Antibody mutations at the interface with Csx3

The target is the CRISPR-associated protein Csx3 from Sulfurimonadaceae.

Target sequence: MIIFTSTKSILNSILITFEIEGGITDPEEVFSTPLPDVPQNMGVILSGRGPIWLYARLVHHFHPARWVAIHDPRIGYIVVQSHVKERHEGEILEGVI

Starting antibody Fv, with each chain numbered sequentially: VH: QVQLVQSGAEVKKPGSSVKVSCKASGGSIRDFIVSWVRQAPGQGLEWMGWINPKYGTTNYAQKFQGRVIITADESSNTAYMELNSLKSEDTAVYYCAKVREDYDDYYINDYTFSLDIWGQGTMVTVSS VL: DIVLTQTPLSLPVSLGDQASISCRSSQSLLLSSGNNYLHWYLQKPGQSPKLLIYKTSELYSGVPDRFSGSGSGTDFTLKISRVEAEDLGVYFCSQIGYDLPFTFGAGTKLELK

All structures and effects on binding described here are computed, not measured.

The first variant changes heavy isoleucine 33 to proline and light leucine 31 to isoleucine. Predicted affinity falls, and the starting design remains the running best. Heavy Ile33 lay against target Arg74 and light Leu31 against target Arg49, but the variant has no reliably modelled binding position. Proline may distort its loop, though the two effects cannot be separated.

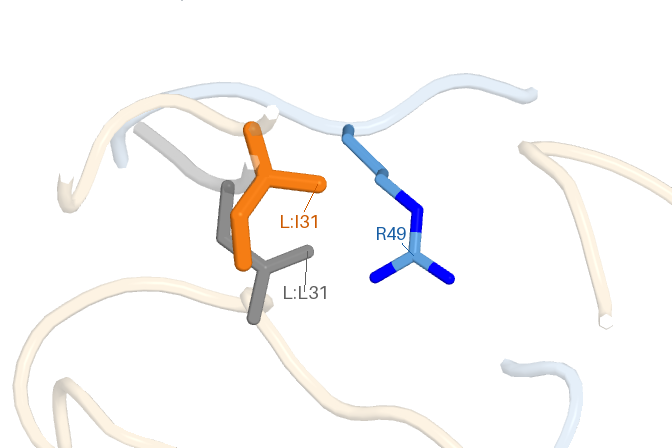
Light leucine 31 to isoleucine near target Arg49, with the old side chain gray, the new one orange and target residues blue. Each close-up shows one of several predicted models, with close polar atoms joined by dashes; a bond that most other predictions lack is treated as absent in the text.

Next come heavy aspartate 31 to serine, heavy threonine 58 to arginine, heavy tyrosine 103 to arginine and light tyrosine 98 to phenylalanine. Predicted affinity rises, and this becomes the running best. Heavy Thr58 hydrogen-bonded to target Glu94; arginine does so through its backbone and adds a salt bridge, a plausible source of the gain. Light Phe98 gives up the hydroxyl's hydrogen bonds to target Ser47, Gly48 and His71 but keeps its ring against target Gly48, Arg49 and Pro73. Heavy position 31 makes no lasting contact either way, heavy Arg103 brings a like charge near target Arg74, and heavy Tyr60 now meets target Ile97. The credit belongs to the set.

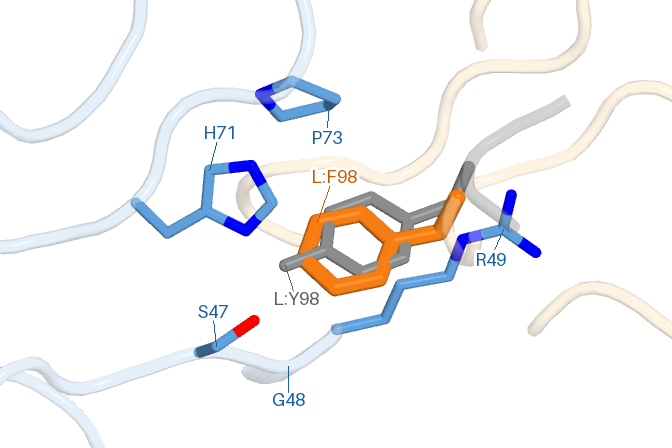
Light tyrosine 98 to phenylalanine among target Ser47, Gly48, Arg49, His71 and Pro73.

Changing heavy glycine 56 to tyrosine leaves predicted affinity about the same, so the running best stands. Both residues only graze target Glu94, and heavy Phe113 loses contact with target Pro73. The added ring apparently finds nothing to rest on.

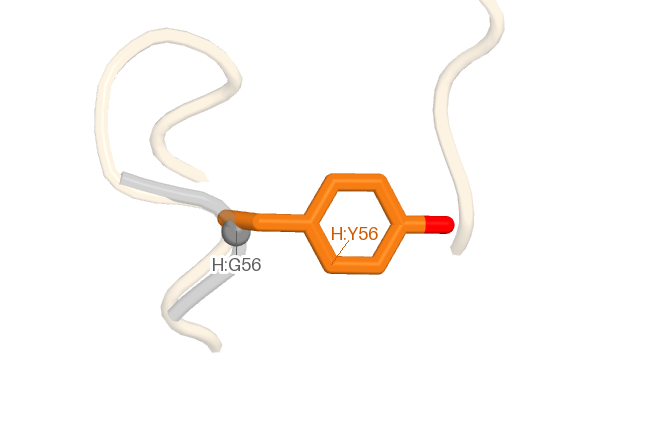
Heavy glycine 56 to tyrosine, with no target residue near enough to draw.

With heavy tyrosine 107 to phenylalanine and light leucine 31 to serine, the antibody is expected to be a stronger binder, and both mutations are kept. Heavy Tyr107, in CDR-H3, hydrogen-bonded to the backbone of target Thr25 and covered target Gly50 and Pro51; phenylalanine lies on target Arg49 and Gly50. Light Ser31 lets go of target Arg49, while heavy Asp110 settles against that arginine and heavy Asn109 loses a backbone hydrogen bond to it. The pair may allow a better fit around the arginine.

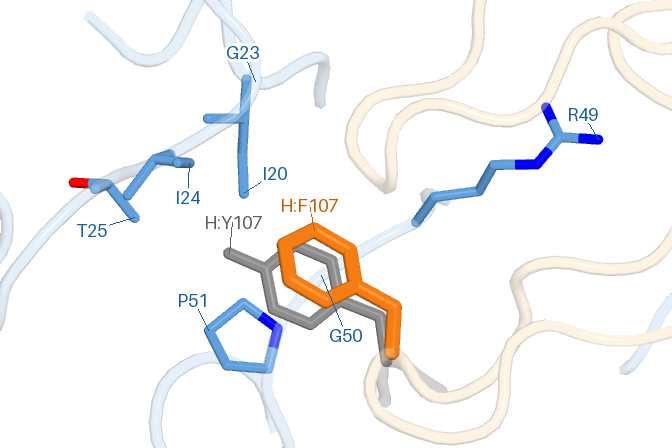
Heavy tyrosine 107 to phenylalanine beside target Thr25, Arg49, Gly50 and Pro51.

Heavy tryptophan 50 to valine with heavy asparagine 52 to glutamate is strongly disfavored by the calculation and is dropped. Heavy Trp50 only brushed target Pro73, while heavy Asn52 hydrogen-bonded to the backbone of target Arg74. No dependable complex emerges. Glutamate cannot donate a hydrogen bond as an amide does, and losing the large ring may leave a cavity.

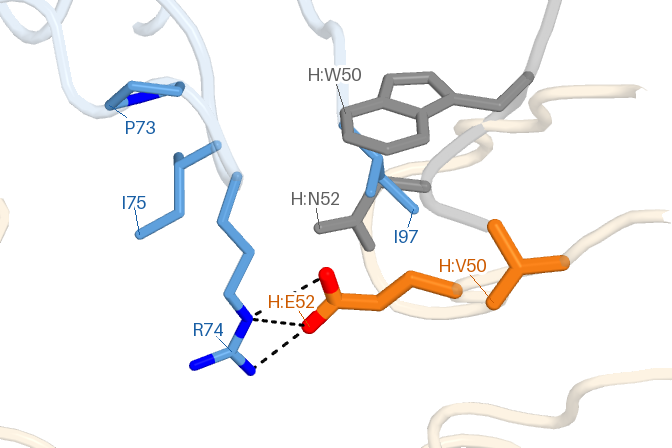
Heavy asparagine 52 to glutamate and tryptophan 50 to valine near target Pro73, Arg74 and Ile75.

Shortening heavy glutamate 101 to aspartate makes predicted affinity much lower, and the running best is unchanged. Glutamate lay along target Arg74; aspartate forms a salt bridge with it instead, and the positive heavy Arg103 comes close to that arginine. The contacts do not fully explain so large a loss, but the longer side chain's fit may matter beyond its charge.

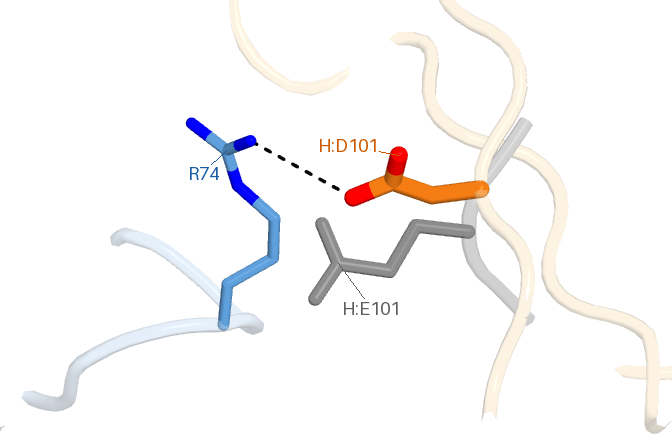
Heavy glutamate 101 to aspartate beside target Arg74.

When heavy asparagine 52 goes to glycine and light tyrosine 37 to glycine, predicted affinity falls steeply, and neither is kept. The hydrogen bond from heavy Asn52 to the backbone of target Arg74 disappears, as does the contact between light Tyr37 and target Arg49. Removing these side chains probably leaves both arginines less well held.

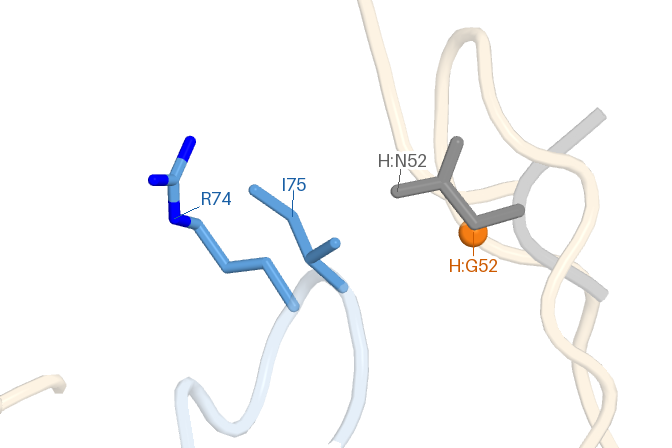
Heavy asparagine 52 to glycine near target Arg74 and Ile75.

Heavy glutamate 101 to tryptophan and heavy phenylalanine 113 to methionine give what is expected to be a far weaker binder, which is set aside. Tryptophan still touches target Arg74 but offers no opposite charge. Methionine loses the phenyl ring's hold on target Pro73 and Arg74, and heavy Asn109 also slips off that proline. A flexible chain seems a poor substitute for a flat ring here.

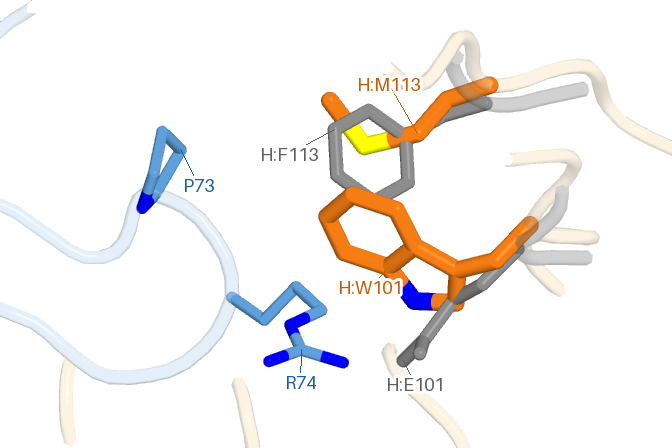
Heavy glutamate 101 to tryptophan and phenylalanine 113 to methionine by target Pro73 and Arg74.

For heavy aspartate 110 to leucine with light serine 32 to alanine, predicted affinity is lower, so the running best stays. Leucine keeps contact with target Arg49 but cannot make the aspartate's salt bridge. Light Ala32 rests on target Gly23, which serine only skimmed. That small nonpolar contact probably cannot repay the lost charge pair.

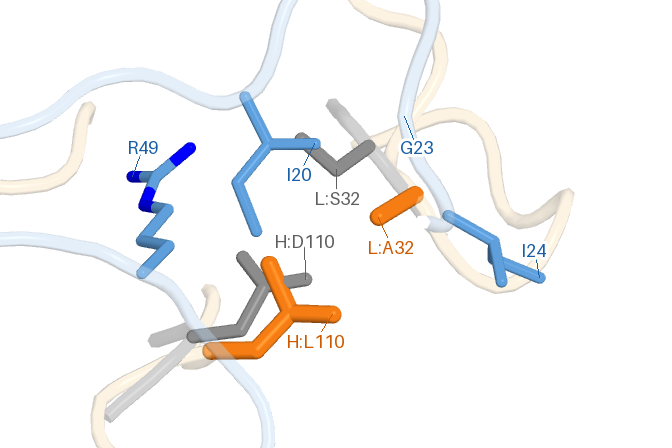
Light serine 32 to alanine and heavy aspartate 110 to leucine near target Ile20, Gly23 and Arg49.

Heavy glycine 56 to serine has no appreciable effect on predicted affinity and is not adopted here. Like glycine and tyrosine, serine scarcely reaches target Glu94, suggesting a tolerant position at the rim.

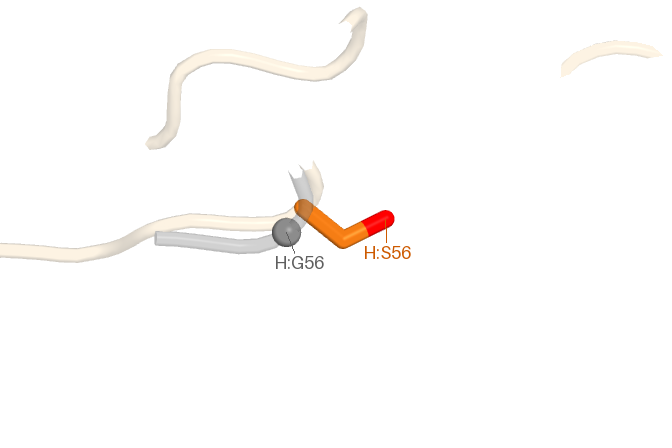
Heavy glycine 56 to serine, with no target residue within drawing range.

Another variant pairs heavy isoleucine 33 to aspartate with heavy tyrosine 111 to arginine. Predicted affinity falls sharply, and it is discarded. Both original residues leaned on target Arg74, and heavy Tyr111 also covered target Pro73 and hydrogen-bonded to target Arg74 and, through its backbone, Arg49. The variant's placement is uncertain, but a positive charge between those arginines is likely to be repelled.

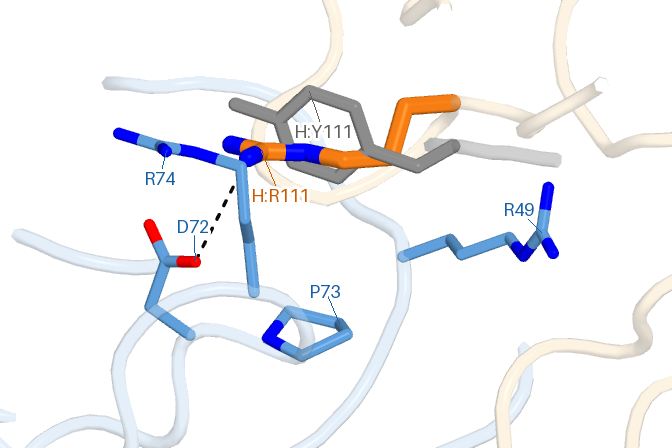
Heavy tyrosine 111 to arginine among target Arg49, Asp72, Pro73 and Arg74.

On the heavy chain, isoleucine 33 to methionine, tyrosine 55 to isoleucine, isoleucine 108 to tryptophan and asparagine 109 to serine are together heavily disfavored by the calculation. None is retained, and no credible binding position is found. Previously, heavy Ile33 met target Arg74, and heavy Tyr55 covered target Ile75 and Ile92. Heavy Ile108 fitted against target Ile52 and Tyr55, with a backbone hydrogen bond to target Gly50, while heavy Asn109 hydrogen-bonded to target Tyr55 and the backbone of target His71. Tryptophan may be too bulky for this site and serine too short.

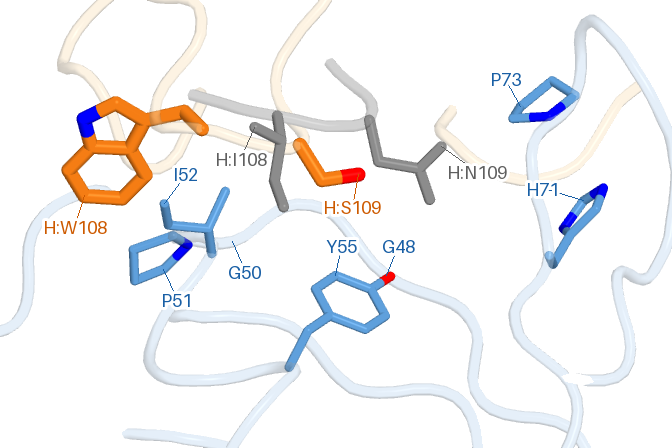
Heavy asparagine 109 to serine and isoleucine 108 to tryptophan near target Gly50, Ile52, Tyr55 and His71.

The next variant, also confined to the heavy chain, takes threonine 57 to isoleucine, arginine 58 to threonine, isoleucine 108 to phenylalanine and asparagine 109 to glycine. Predicted affinity is far lower, and the running best holds. The complex cannot be modelled with confidence. The mutations remove the hydroxyl of heavy Thr57, which hydrogen-bonded to the backbone of target Ile75, the charge that paired with target Glu94, and the amide of heavy Asn109. Any of these losses, or crowding by heavy Phe108, could be responsible.

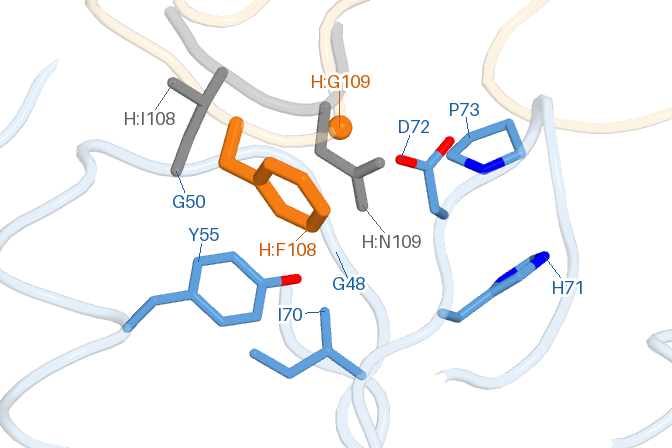
Heavy isoleucine 108 to phenylalanine and asparagine 109 to glycine near target Gly50, Tyr55, His71 and Pro73.

Combining heavy glycine 56 to histidine, heavy threonine 57 to serine, heavy tyrosine 111 to arginine and light phenylalanine 98 to glutamate yields a much weaker predicted binder, which is not pursued. Its position on the target is unresolved. The rim glycine and the threonine at target Ile75 change modestly in their contact potential, whereas the rings that lay on target Arg49, Pro73 and Arg74 give way to charged chains. Losing those flat surfaces is a likely cause.

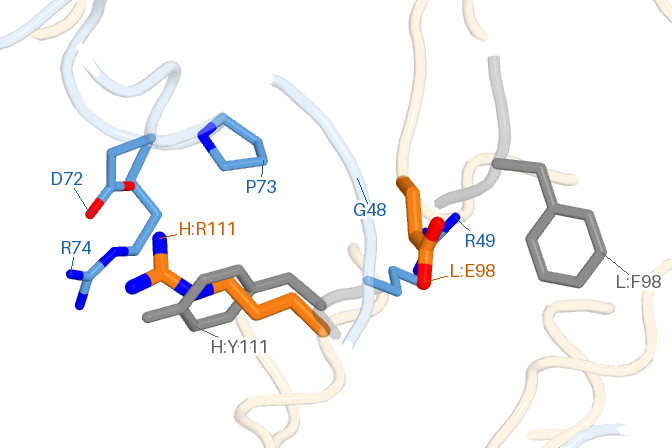
Heavy tyrosine 111 to arginine and light phenylalanine 98 to glutamate, laid onto the earlier design's pose, near target Arg49, Pro73 and Arg74.

With heavy glycine 56 to lysine, isoleucine 108 to threonine, tyrosine 111 to histidine and phenylalanine 113 to glutamate, all on that chain, predicted affinity falls a long way, and the running best is retained. Heavy Lys56 hardly reaches target Glu94. Heavy Thr108 only skims target Gly50 and Ile52, and heavy His111 touches target Arg74 without the tyrosine's hydrogen bonds. Heavy Glu113 gains a salt bridge to that arginine, which heavy Trp50 now also meets. Heavy Asn109 trades its backbone partner from target His71 to Gly50, and heavy Phe107 leaves that glycine. Target Pro73 loses its contacts with heavy positions 109, 111 and 113. A new salt bridge apparently cannot offset so much lost fit.

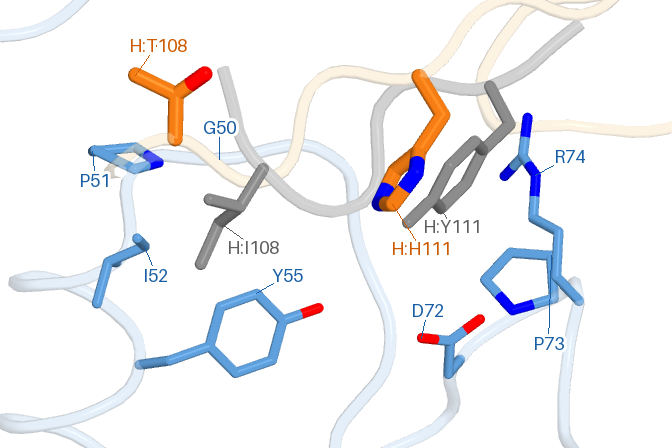
Heavy isoleucine 108 to threonine and tyrosine 111 to histidine near target Gly50, Ile52, Pro73 and Arg74.

Heavy tyrosine 55 to isoleucine plus heavy phenylalanine 107 to histidine is strongly disfavored by the calculation and goes no further. The original rings covered target Ile75 and Ile92, and target Arg49 and Gly50, respectively. No trustworthy complex is obtained. Isoleucine may lack the reach, and histidine may be too polar.

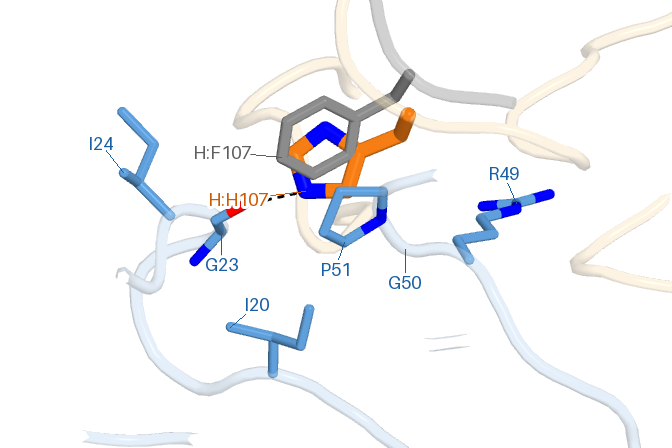
Heavy phenylalanine 107 to histidine near target Ile20, Arg49, Gly50 and Pro51.

Mutating heavy asparagine 59 to leucine makes predicted affinity rise, giving a new running best. The asparagine, in CDR-H2, had no persistent contact, whereas leucine nestles against target Val96 and Ile97 at the end of the target chain. This mutation stands alone, so the gain is its own, most likely from burying nonpolar surface.

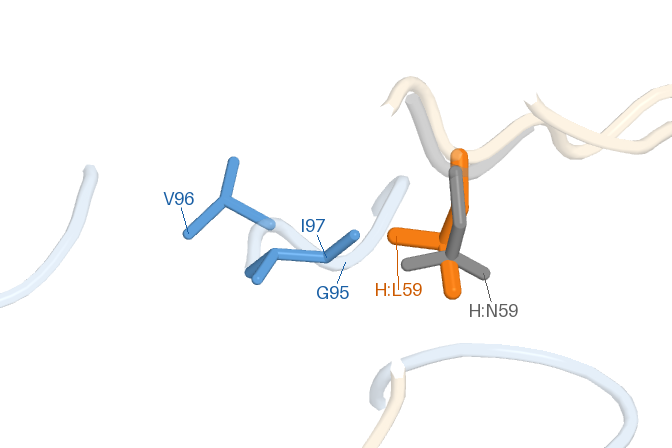
Heavy asparagine 59 to leucine beside target Gly95, Val96 and Ile97.

For heavy glycine 56 to serine with light isoleucine 96 to glycine, predicted affinity is higher, and both are carried forward. Serine still only grazes target Glu94, light position 96 has no stable target contact before or after, and heavy Thr57 loses its nonpolar contact with target Ile75. These contacts do not explain the gain. Serine alone was neutral in an earlier design, which hints that the glycine acts indirectly, perhaps through the shape of CDR-L3.

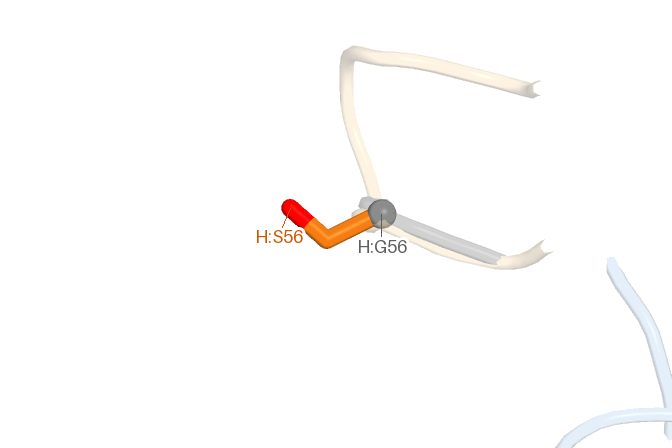
Heavy glycine 56 to serine, with no target residue close enough to show.

This variant is the best overall, with a confidently modelled interface and predicted affinity far above the start. It carries heavy Ser31, Ser56, Arg58, Leu59, Arg103 and Phe107, and light Ser31, Gly96 and Phe98.

Final sequence: VH: QVQLVQSGAEVKKPGSSVKVSCKASGGSIRSFIVSWVRQAPGQGLEWMGWINPKYSTRLYAQKFQGRVIITADESSNTAYMELNSLKSEDTAVYYCAKVREDRDDYFINDYTFSLDIWGQGTMVTVSS VL: DIVLTQTPLSLPVSLGDQASISCRSSQSLLSSSGNNYLHWYLQKPGQSPKLLIYKTSELYSGVPDRFSGSGSGTDFTLKISRVEAEDLGVYFCSQGGFDLPFTFGAGTKLELK

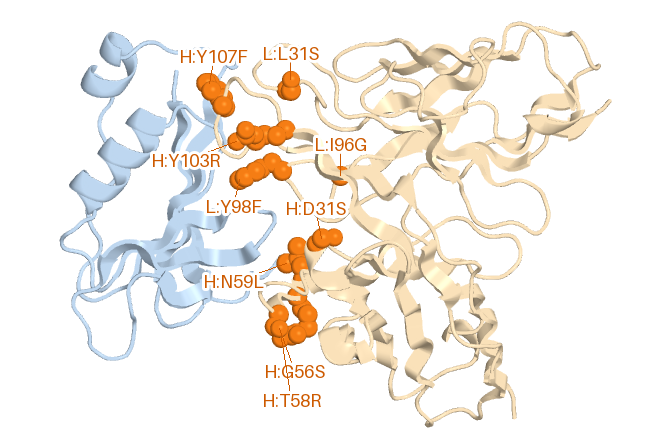
The whole final complex, with the target pale blue, the antibody pale orange and side chains that differ from the start as orange spheres.

The predictions favor a binder that surrounds target Arg49, Pro73 and Arg74 with aromatic rings, at heavy positions 107, 111 and 113 and light position 98, and pairs the arginines with heavy Asp110 and Glu101. They favor keeping nonpolar contacts at heavy Ile33, Tyr55 and Ile108, and hydrogen bonding from heavy Asn52, Thr57 and Asn109. Toward the target's C terminus, they favor a positive heavy Arg58 facing target Glu94 and a hydrophobic heavy Leu59 on target Val96 and Ile97. Heavy position 56 tolerates serine or tyrosine.

The calculations disfavor shortening heavy Glu101, and variants that remove either acid, strip the hydrogen-bonding asparagines, resize heavy Ile108 or replace the central rings with charged or polar side chains. Most of those mutations came in groups, so the evidence is firmer for preserving this core as a whole than for any one residue in it.